Target, a PH domain-containing protein from Micromonospora: MWRRNFHPRLSAGPEGLILRGQWRTIRVPWSAVVRCDAGYHGITITCVDGSRVVAPAPQRSNLSRWLGRETRADVVAAYLERRAREHRRMSAGAPPRLPYEG
Starting binder, a nanobody: QVQLAESGGGLVQPGGSLRLSCSASGGDEIIIYEGWYRQAPGKQRELVASINVFDDSDTNYADSVKGRFTISRDNVEKRVYLEMNNLKPEDTAVYYCNADGVYDEYWGQGTQVTVSS

A model of the two together, with the target as the first chain:
């Protein structure tokens, strides 16, 4: 008997965020990102259309333990917000793109 | 998967200098910290230096290397460097590049640094 341990994974590319799940992939363009928060269920990405995308919480690593940091989720959320703000500055005036499947 | 490759190790006399380089390729995981660890024979692997990928002023060093070693990163080339100055025999070790991602941790194969007369 076999049971899949599927773990959705968040990645970041030039166009935005990619959340790869077992059955679908959600893409969040940088222009769609309003806020990223570390929370109970992981990293919550709030988008311009009011929608929310939740990525799994990262586990602590050896480096995180060595540095005494609380969680890597806080660091990642801050990074994603900063990346989105930088994209907005470089793209001032363009309408935001919305999250999509694909 | 993210793949790391170290270079720049070798044999050097005490007081000498070496510059280690680590390149990252492959994978699409978000990397948060990069760093260097070392392991001398009969000892545990220890952190030498680390750098926040998103803020290169956020660095940390082992006490034993402060003032002698400098970690830096080139965002364009996706490389991390360790500049090692005033090398001592106790710096002799295999040096490993490390990348701490959102989900996984990645290691290079190691490069030998030997400080001997």
């Amino acid at each position: 008997m076999w049971r899949r341990n599927f773990h959705p994974r968040l990645s970041a590319g030039p166009e935005g965020l990619i959340l790869r799940g077992q059955w679908r992939t959600i893409r969040v363009p940088w222009s769609a990102v309003v806020r990223c928060d570390a929370g109970y269920h992981g990293i919550t990405i709030t988008c311009v259309d009011g929608s929310r995308v939740v990525a799994p919480a990262p586990q602590r690593s050896n480096l995180s333990r060595w540095l005494g940091r609380e969680t890597r989720a806080d660091v990642v959320a801050a990074y994603l917000e900063r990346r989105a703000r930088e994209h907005r500055r470089m793209s001032a005036g363009a309408p935001p793109r919305l999250p999509y499947e694909g | 998967q993210v793949q790391l490759a170290e270079s720049g190790g070798g044999l050097v006399q005490p007081g000498g200098s070496l510059r280690l380089s680590c390149s990252a390729s492959g994978g699409d995981e978000i990397i948060i910290y990069e760093g260097w660890y070392r392991q001398a024979p009969g000892k545990q692997r220890e952190l030498v230096a680390s750098i926040n990928v998103f803020d290169d002023s956020d660095t940390n060093y082992a006490d034993s290397v402060k003032g002698r070693f400098t970690i830096s990163r080139d965002n364009v080339e996706k490389r991390v460097y360790l500049e090692m100055n005033n090398l001592k025999p106790e710096d002799t070790a295999v040096y490993y590049c490390n990348a701490d991602g959102v989900y996984d941790e990645y290691w290079g194969q190691g490069t030998q640094v030997t400080v001997s007369s």

Numbering runs sequentially along each chain shown, not by an antibody scheme. The structures and binding effects described here were all computed; none was measured in a laboratory.

The site on the target combines two kinds of surface. One is oily, built largely from helix residues L63, W66, L67, V75, V76 and Y79. The other is basic, with R9 and R20 on strands, R69 in a loop, and R72 and R82 on helices. In the starting design, the binder's three variable loops (CDR1, CDR2 and CDR3) covered both. I32 and F54 packed on the oily helices, while D28, E29, D58, D100 and D104 formed salt bridges with arginines. Each trial below was compared with the working design, the best found up to that point.

## Trial 1: D28G and Y103Q

D28, in CDR1, packed on the target's S11 and formed a salt bridge with R20. Y103, in CDR3, packed on R9 and L10, and its side chain hydrogen-bonded to the backbone of L10. With both substitutions, the binder was predicted to bind more weakly, so the start remained the working design. The new residues could not be placed reliably. Glycine has no charge to offer R20 and glutamine no aromatic ring, which may explain the loss, but the pair was not separated.

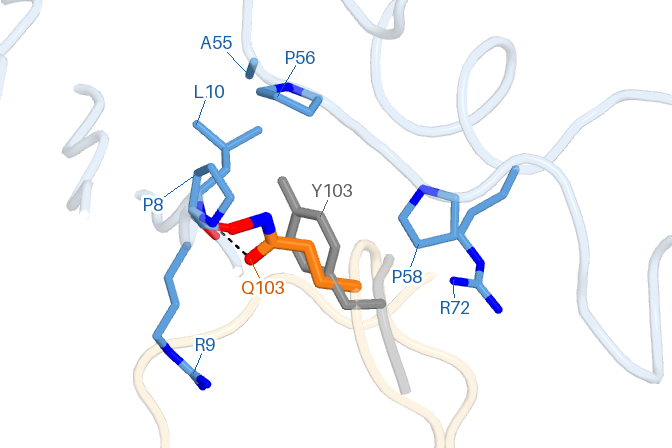
Y103Q near target residues R9, L10 and P56, with the old side chain in gray, the new one in orange and the target in blue. Dashes in these pictures mark polar contacts in a single prediction; some don't hold up in repeat predictions, and the text doesn't count them.

## Trial 2: D55E and G101A

D55, in CDR2, had no steady contact with the target. G101, in CDR3, hydrogen-bonded to R72 through its backbone. The double substitution was predicted to be advantageous and became the working design. E55 still made no steady contact, and A101 kept the backbone bond. Elsewhere, S50 now packed on L63, and V102 paired backbone to backbone with Q59. These gains fit the result, but nothing shows which substitution produced them.

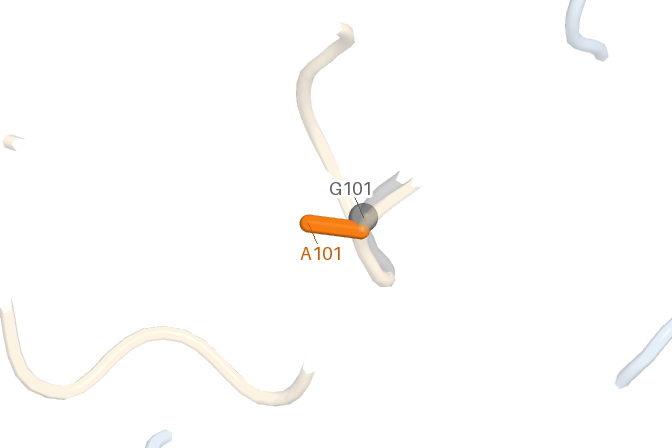
G101A, with no target residue close enough to be drawn.

## Trial 3: D28S and D104N

In the working design, D28 hydrogen-bonded to S11 and kept its salt bridge with R20, while D104, in CDR3, formed one with R9. Replacing both acids was predicted to weaken binding, and the working design stood. Neither new side chain had a dependable position in the model. Serine and asparagine are uncharged, so lost attraction to the arginines is a plausible cause, though the two effects cannot be told apart.

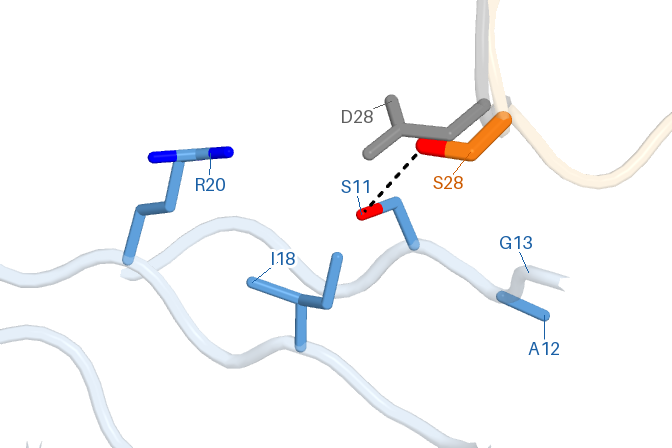
D28S near target residues S11 and R20.

## Trial 4: N52I and E105H

N52, in CDR2, made only marginal contact with V75. E105, in CDR3, packed on N62 and hydrogen-bonded to it. The combination was predicted to be damaging and was not carried forward. I52 did pack on L67, and Y33 gained W66, but H105 lost its steady contact. L47 and S50 also came away from L63, and N60 from L67. The scattered losses probably outweighed the new oily contacts.

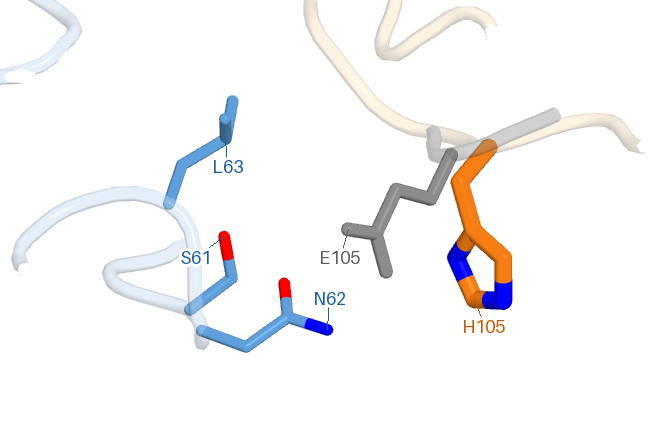
E105H near target residues S61, N62 and L63.

## Trial 5: I32W

I32, in CDR1, packed on R72, V75 and V76. Tryptophan in its place was predicted to bind much more weakly, and the working design was unchanged. The model gave no trustworthy placement for W32. A likely reason is size: the space filled by isoleucine may not admit so large a ring system.

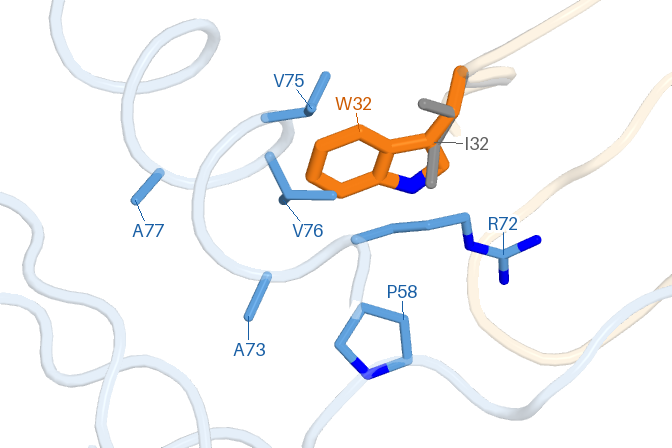
I32W laid onto the earlier design's pose, near target residues R72, V75 and V76.

## Trial 6: F54L

F54, in CDR2, packed on V75 and Y79, while its backbone hydrogen-bonded to R82. Leucine was predicted to be tolerated, with binding about the same, so the working design kept F54. L54 preserved all of those contacts, although V102 lost its backbone bond to R72. One oily side chain had replaced another, which may be why little changed.

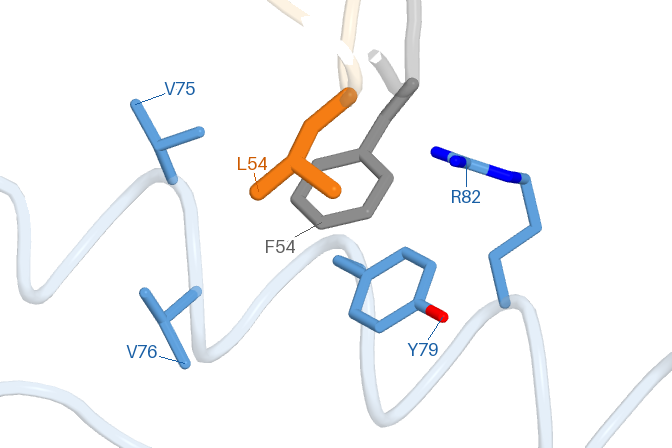
F54L near target residues V75, Y79 and R82.

## Trial 7: E29F and E105Q

E29, in CDR1, formed a salt bridge with R9; E105 still packed on N62 and hydrogen-bonded to it. Together, the substitutions were predicted to weaken binding severely, and they were dropped. Neither new residue could be located with confidence. Phenylalanine cannot pair with R9's charge, a probable contributor, but the share due to E105Q is unknown.

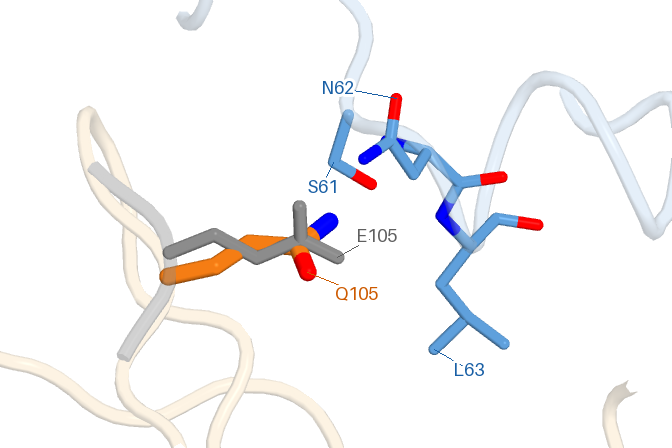
E105Q near target residues S61, N62 and L63.

## Trial 8: E29D and D104N

Both original residues formed salt bridges with R9. This pair was predicted to bind more weakly than the working design, which therefore stayed in place. The modelled positions of D29 and N104 were uncertain. Aspartate keeps the charge on a shorter side chain, while asparagine gives it up, so weaker attraction to R9 is a reasonable inference.

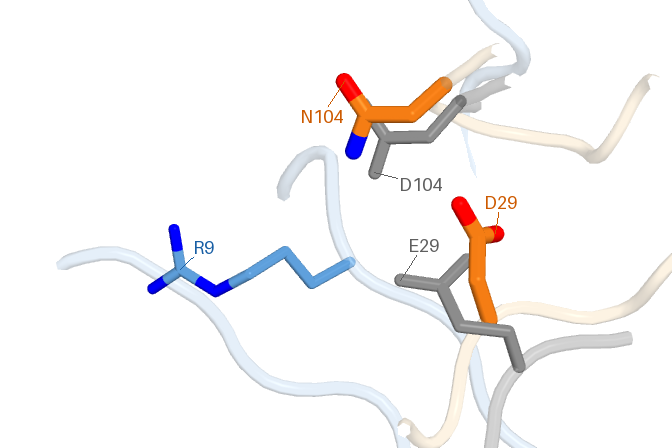
D104N and E29D near target residue R9.

## Trial 9: E29L and I30L

E29 held its salt bridge with R9, and its CDR1 neighbor I30 packed on L10, S11, A12 and Y79. Changing both to leucine was predicted to be highly damaging, leaving the working design as it was. No reliable contacts could be assigned to either leucine. I30L kept an oily side chain of equal size, whereas E29L removed a charge; the latter looks the likelier cause, but this trial cannot prove it.

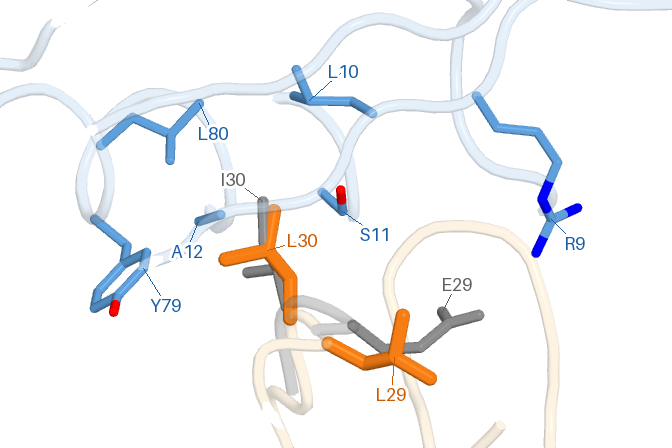
I30L and E29L near target residues R9, L10 and Y79.

## Trial 10: I32Y

I32 still packed on R72, V75 and V76. Tyrosine was predicted to weaken binding, and I32 was retained. The model did not settle on a position for Y32. Tyrosine is both larger and more polar than isoleucine, and either property could suit this oily spot poorly.

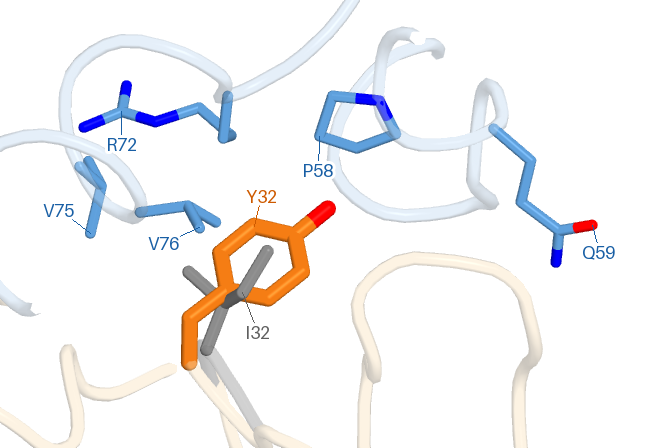
I32Y near target residues R72, V75 and V76.

## Trial 11: S57Y and D104N

S57, in CDR2, had no steady contact, and D104 formed its salt bridge with R9. This pair was predicted to strengthen binding and became the working design. Y57 remained without steady contact, while the side chain of N104 hydrogen-bonded to the backbone of P8. E29 exchanged its salt bridge with R9 for packing, I30 paired backbone to backbone with L10, and Y33 reached L67, though I32 let go of R72 and V76. The new polar bonds may have helped, but credit cannot be divided between the substitutions.

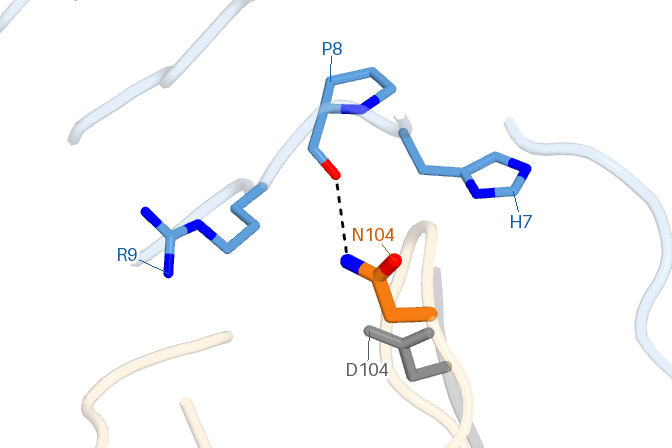
D104N near target residues H7, P8 and R9.

## Trial 12: D100S

D100, in CDR3, hydrogen-bonded to S61 and formed a salt bridge with R72. Serine was predicted to leave binding about the same, and the working design kept D100. S100 made no steady contact; D58 also lost its salt bridge with R69, and Y33 its packing on L67. The contacts do not explain why these losses cost so little.

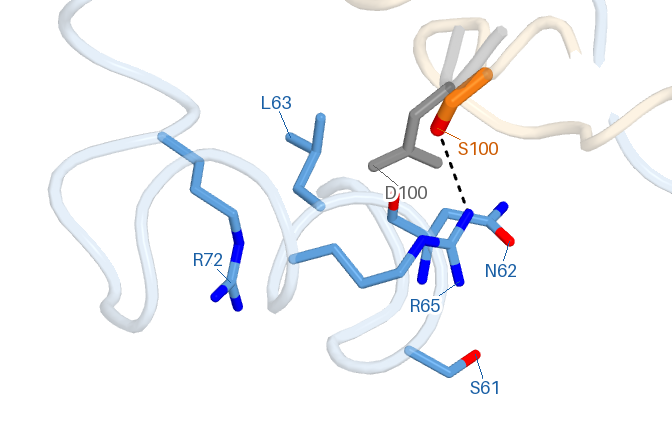
D100S near target residues S61, L63 and R72.

## Trial 13: F54I

F54 packed on V75 and Y79, with its backbone bonded to R82. Isoleucine was predicted to bind more tightly, and F54I entered the working design. I54 kept every one of those contacts, and I32 regained V76. Leucine, equally oily, had made little difference in an earlier background, so oiliness alone does not account for the gain.

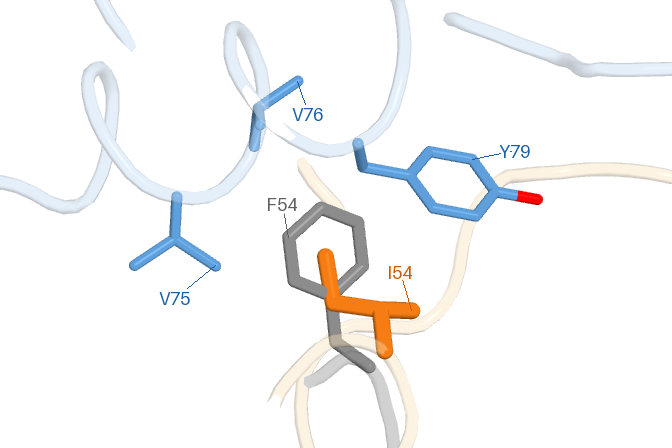
F54I near target residues V75, V76 and Y79.

## Trial 14: E29D and Y103D

E29 now packed on R9. Y103 packed on P8, R9, L10, P56 and P58, and its side chain hydrogen-bonded to the backbone of P56. The pair was predicted to bind far more weakly and was rejected. D29 and D28 both formed salt bridges with R9, but D103 kept only R9 and a bond to the backbone of L10. I30 and N104 lost their bonds to L10 and P8. A small, charged aspartate probably cannot replace tyrosine's broad aromatic surface, although E29D may have contributed.

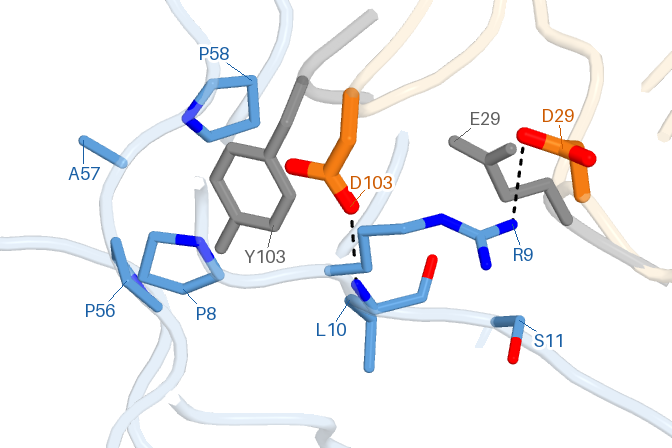
Y103D and E29D near target residues P8, R9, L10, P56 and P58.

## Trial 15: I32W

The same substitution was tried in the updated background, where I32 packed on R72 and V76. Again it was predicted to be severely damaging, and I32 stayed. This time W32 was placed, packing on V75, V76 and Y79 but not R72. Its bulk may have been accommodated only at a cost the contacts do not show.

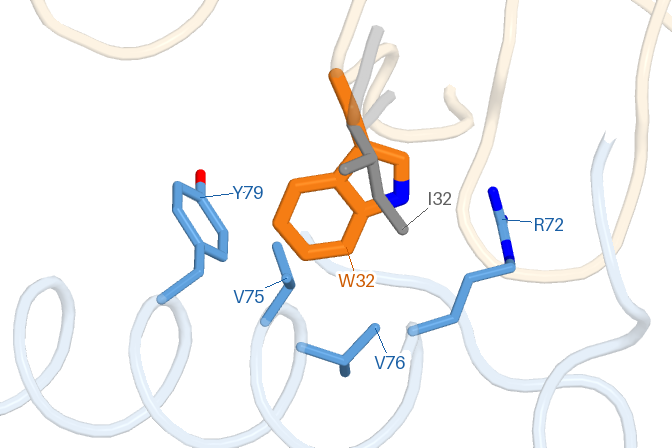
I32W near target residues R72, V75, V76 and Y79.

## Trial 16: I32T and Y103I

I32 packed on R72 and V76; Y103 lay across P8, R9, L10, P56 and P58 and bonded to the backbone of P56. Binding was predicted to weaken greatly, so neither substitution was kept. T32 only grazed R72 and V76, and I103 held just P8 and R9. V102 lost P58, while Y33 gained V75. Both replacements are smaller, which fits the reduced packing, but their effects remain entangled.

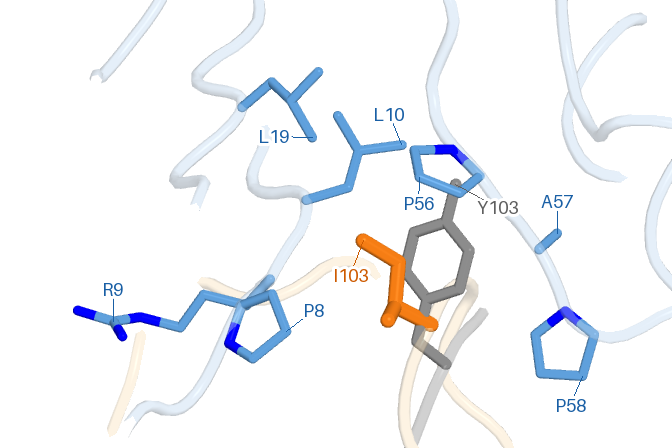
Y103I near target residues P8, R9, L10, P56 and P58.

## Trial 17: E29D

E29, packed on R9, was here changed alone. Aspartate was predicted to bind much more weakly, and the working design kept E29. D29 did form a salt bridge with R9, yet D28 lost its hydrogen bond to S11, I30 its backbone pairing with L10, and V102 its packing on L10. The shorter side chain may have disturbed this neighborhood more than the charge pairing repaid.

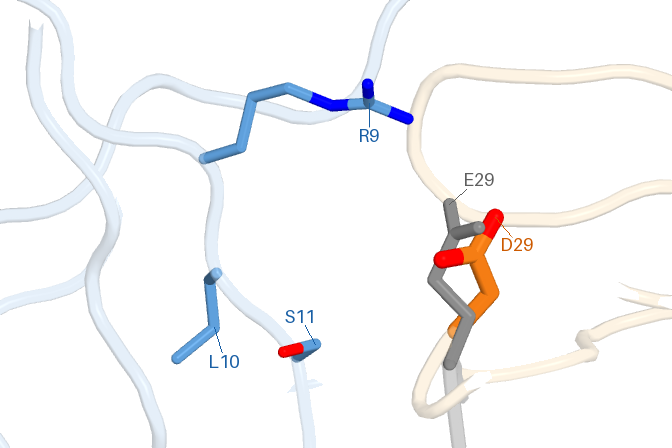
E29D near target residues R9, L10 and S11.

## Trial 18: Y33A and N52F

Y33, in CDR1, packed on L63 and hydrogen-bonded to R69; N52 had no steady contact. The pair was predicted to be advantageous and was adopted. A33 still packed on L63, and F52 packed on L67, R69 and V75. Y37 reached L63, S50 reached L67, and D56 formed a salt bridge with R69, while I32 lost V76 and D100 lost its salt bridge with R72. Phenylalanine's large oily surface suits this region, a likely benefit, but the trial does not isolate it.

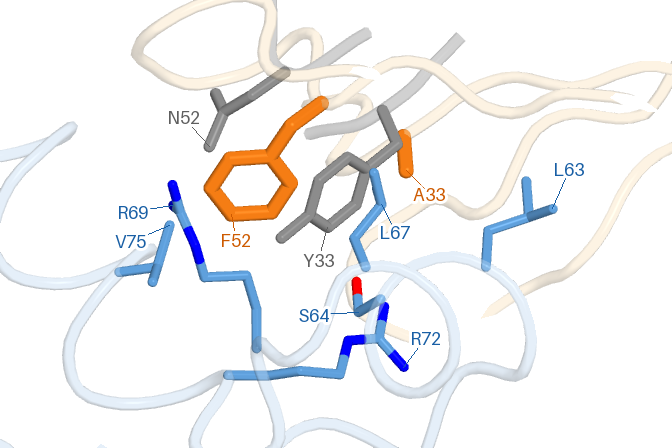
Y33A and N52F near target residues L63, L67, R69 and V75.

## The final design

The last working design was the best overall, predicted to bind far more tightly than the start. It carries Y33A, N52F, F54I, D55E, S57Y, G101A and D104N.

Final binder: QVQLAESGGGLVQPGGSLRLSCSASGGDEIIIAEGWYRQAPGKQRELVASIFVIEDYDTNYADSVKGRFTISRDNVEKRVYLEMNNLKPEDTAVYYCNADAVYNEYWGQGTQVTVSS

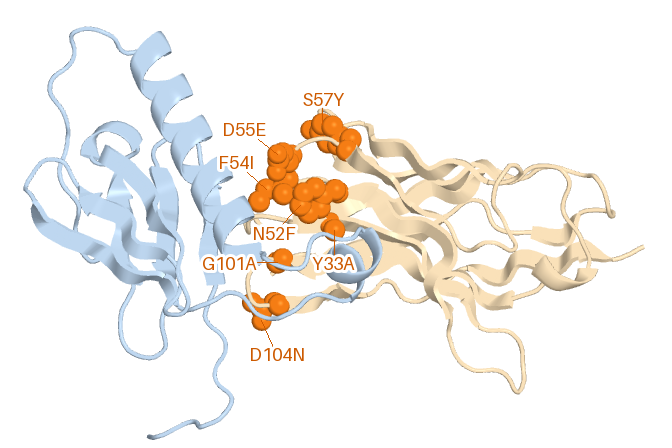
The whole final complex, with the target in pale blue, the binder in pale orange and the side chains that differ from the start as orange spheres.

## What this target wants from a binder

The predictions favor oily side chains against the helices, chosen for fit as well as character. Position 32 favors isoleucine: tryptophan and tyrosine were each unfavorable alone, and threonine was unfavorable in a pair. Position 54 accepts phenylalanine or leucine but favors isoleucine. Phenylalanine at 52 looks promising beside L67 and V75, though it was tested only with Y33A; isoleucine there appeared only in an unfavorable pair.

Along the basic edge, glutamate at 29 is the clearest preference. Even aspartate was strongly unfavorable alone, despite its salt bridge with R9. D28, which faces R20 and S11, is probably worth keeping, but its replacements were always tested in pairs. Not every acid is essential: D100S was tolerated, and D104N belonged to both unfavorable and favorable pairs. In the final model, D56 and D58 both pair with R69.

At position 103, a tyrosine that spans P8, L10, P56 and P58 seems best. Glutamine, aspartate and isoleucine all appeared in unfavorable pairs, so their separate costs are unknown. The roles of E105, D55E, G101A and S57Y are likewise unresolved. What the predictions advise against is oversized or polar side chains at 32, any tested replacement of E29, and judging a substitution only by the contacts it gains.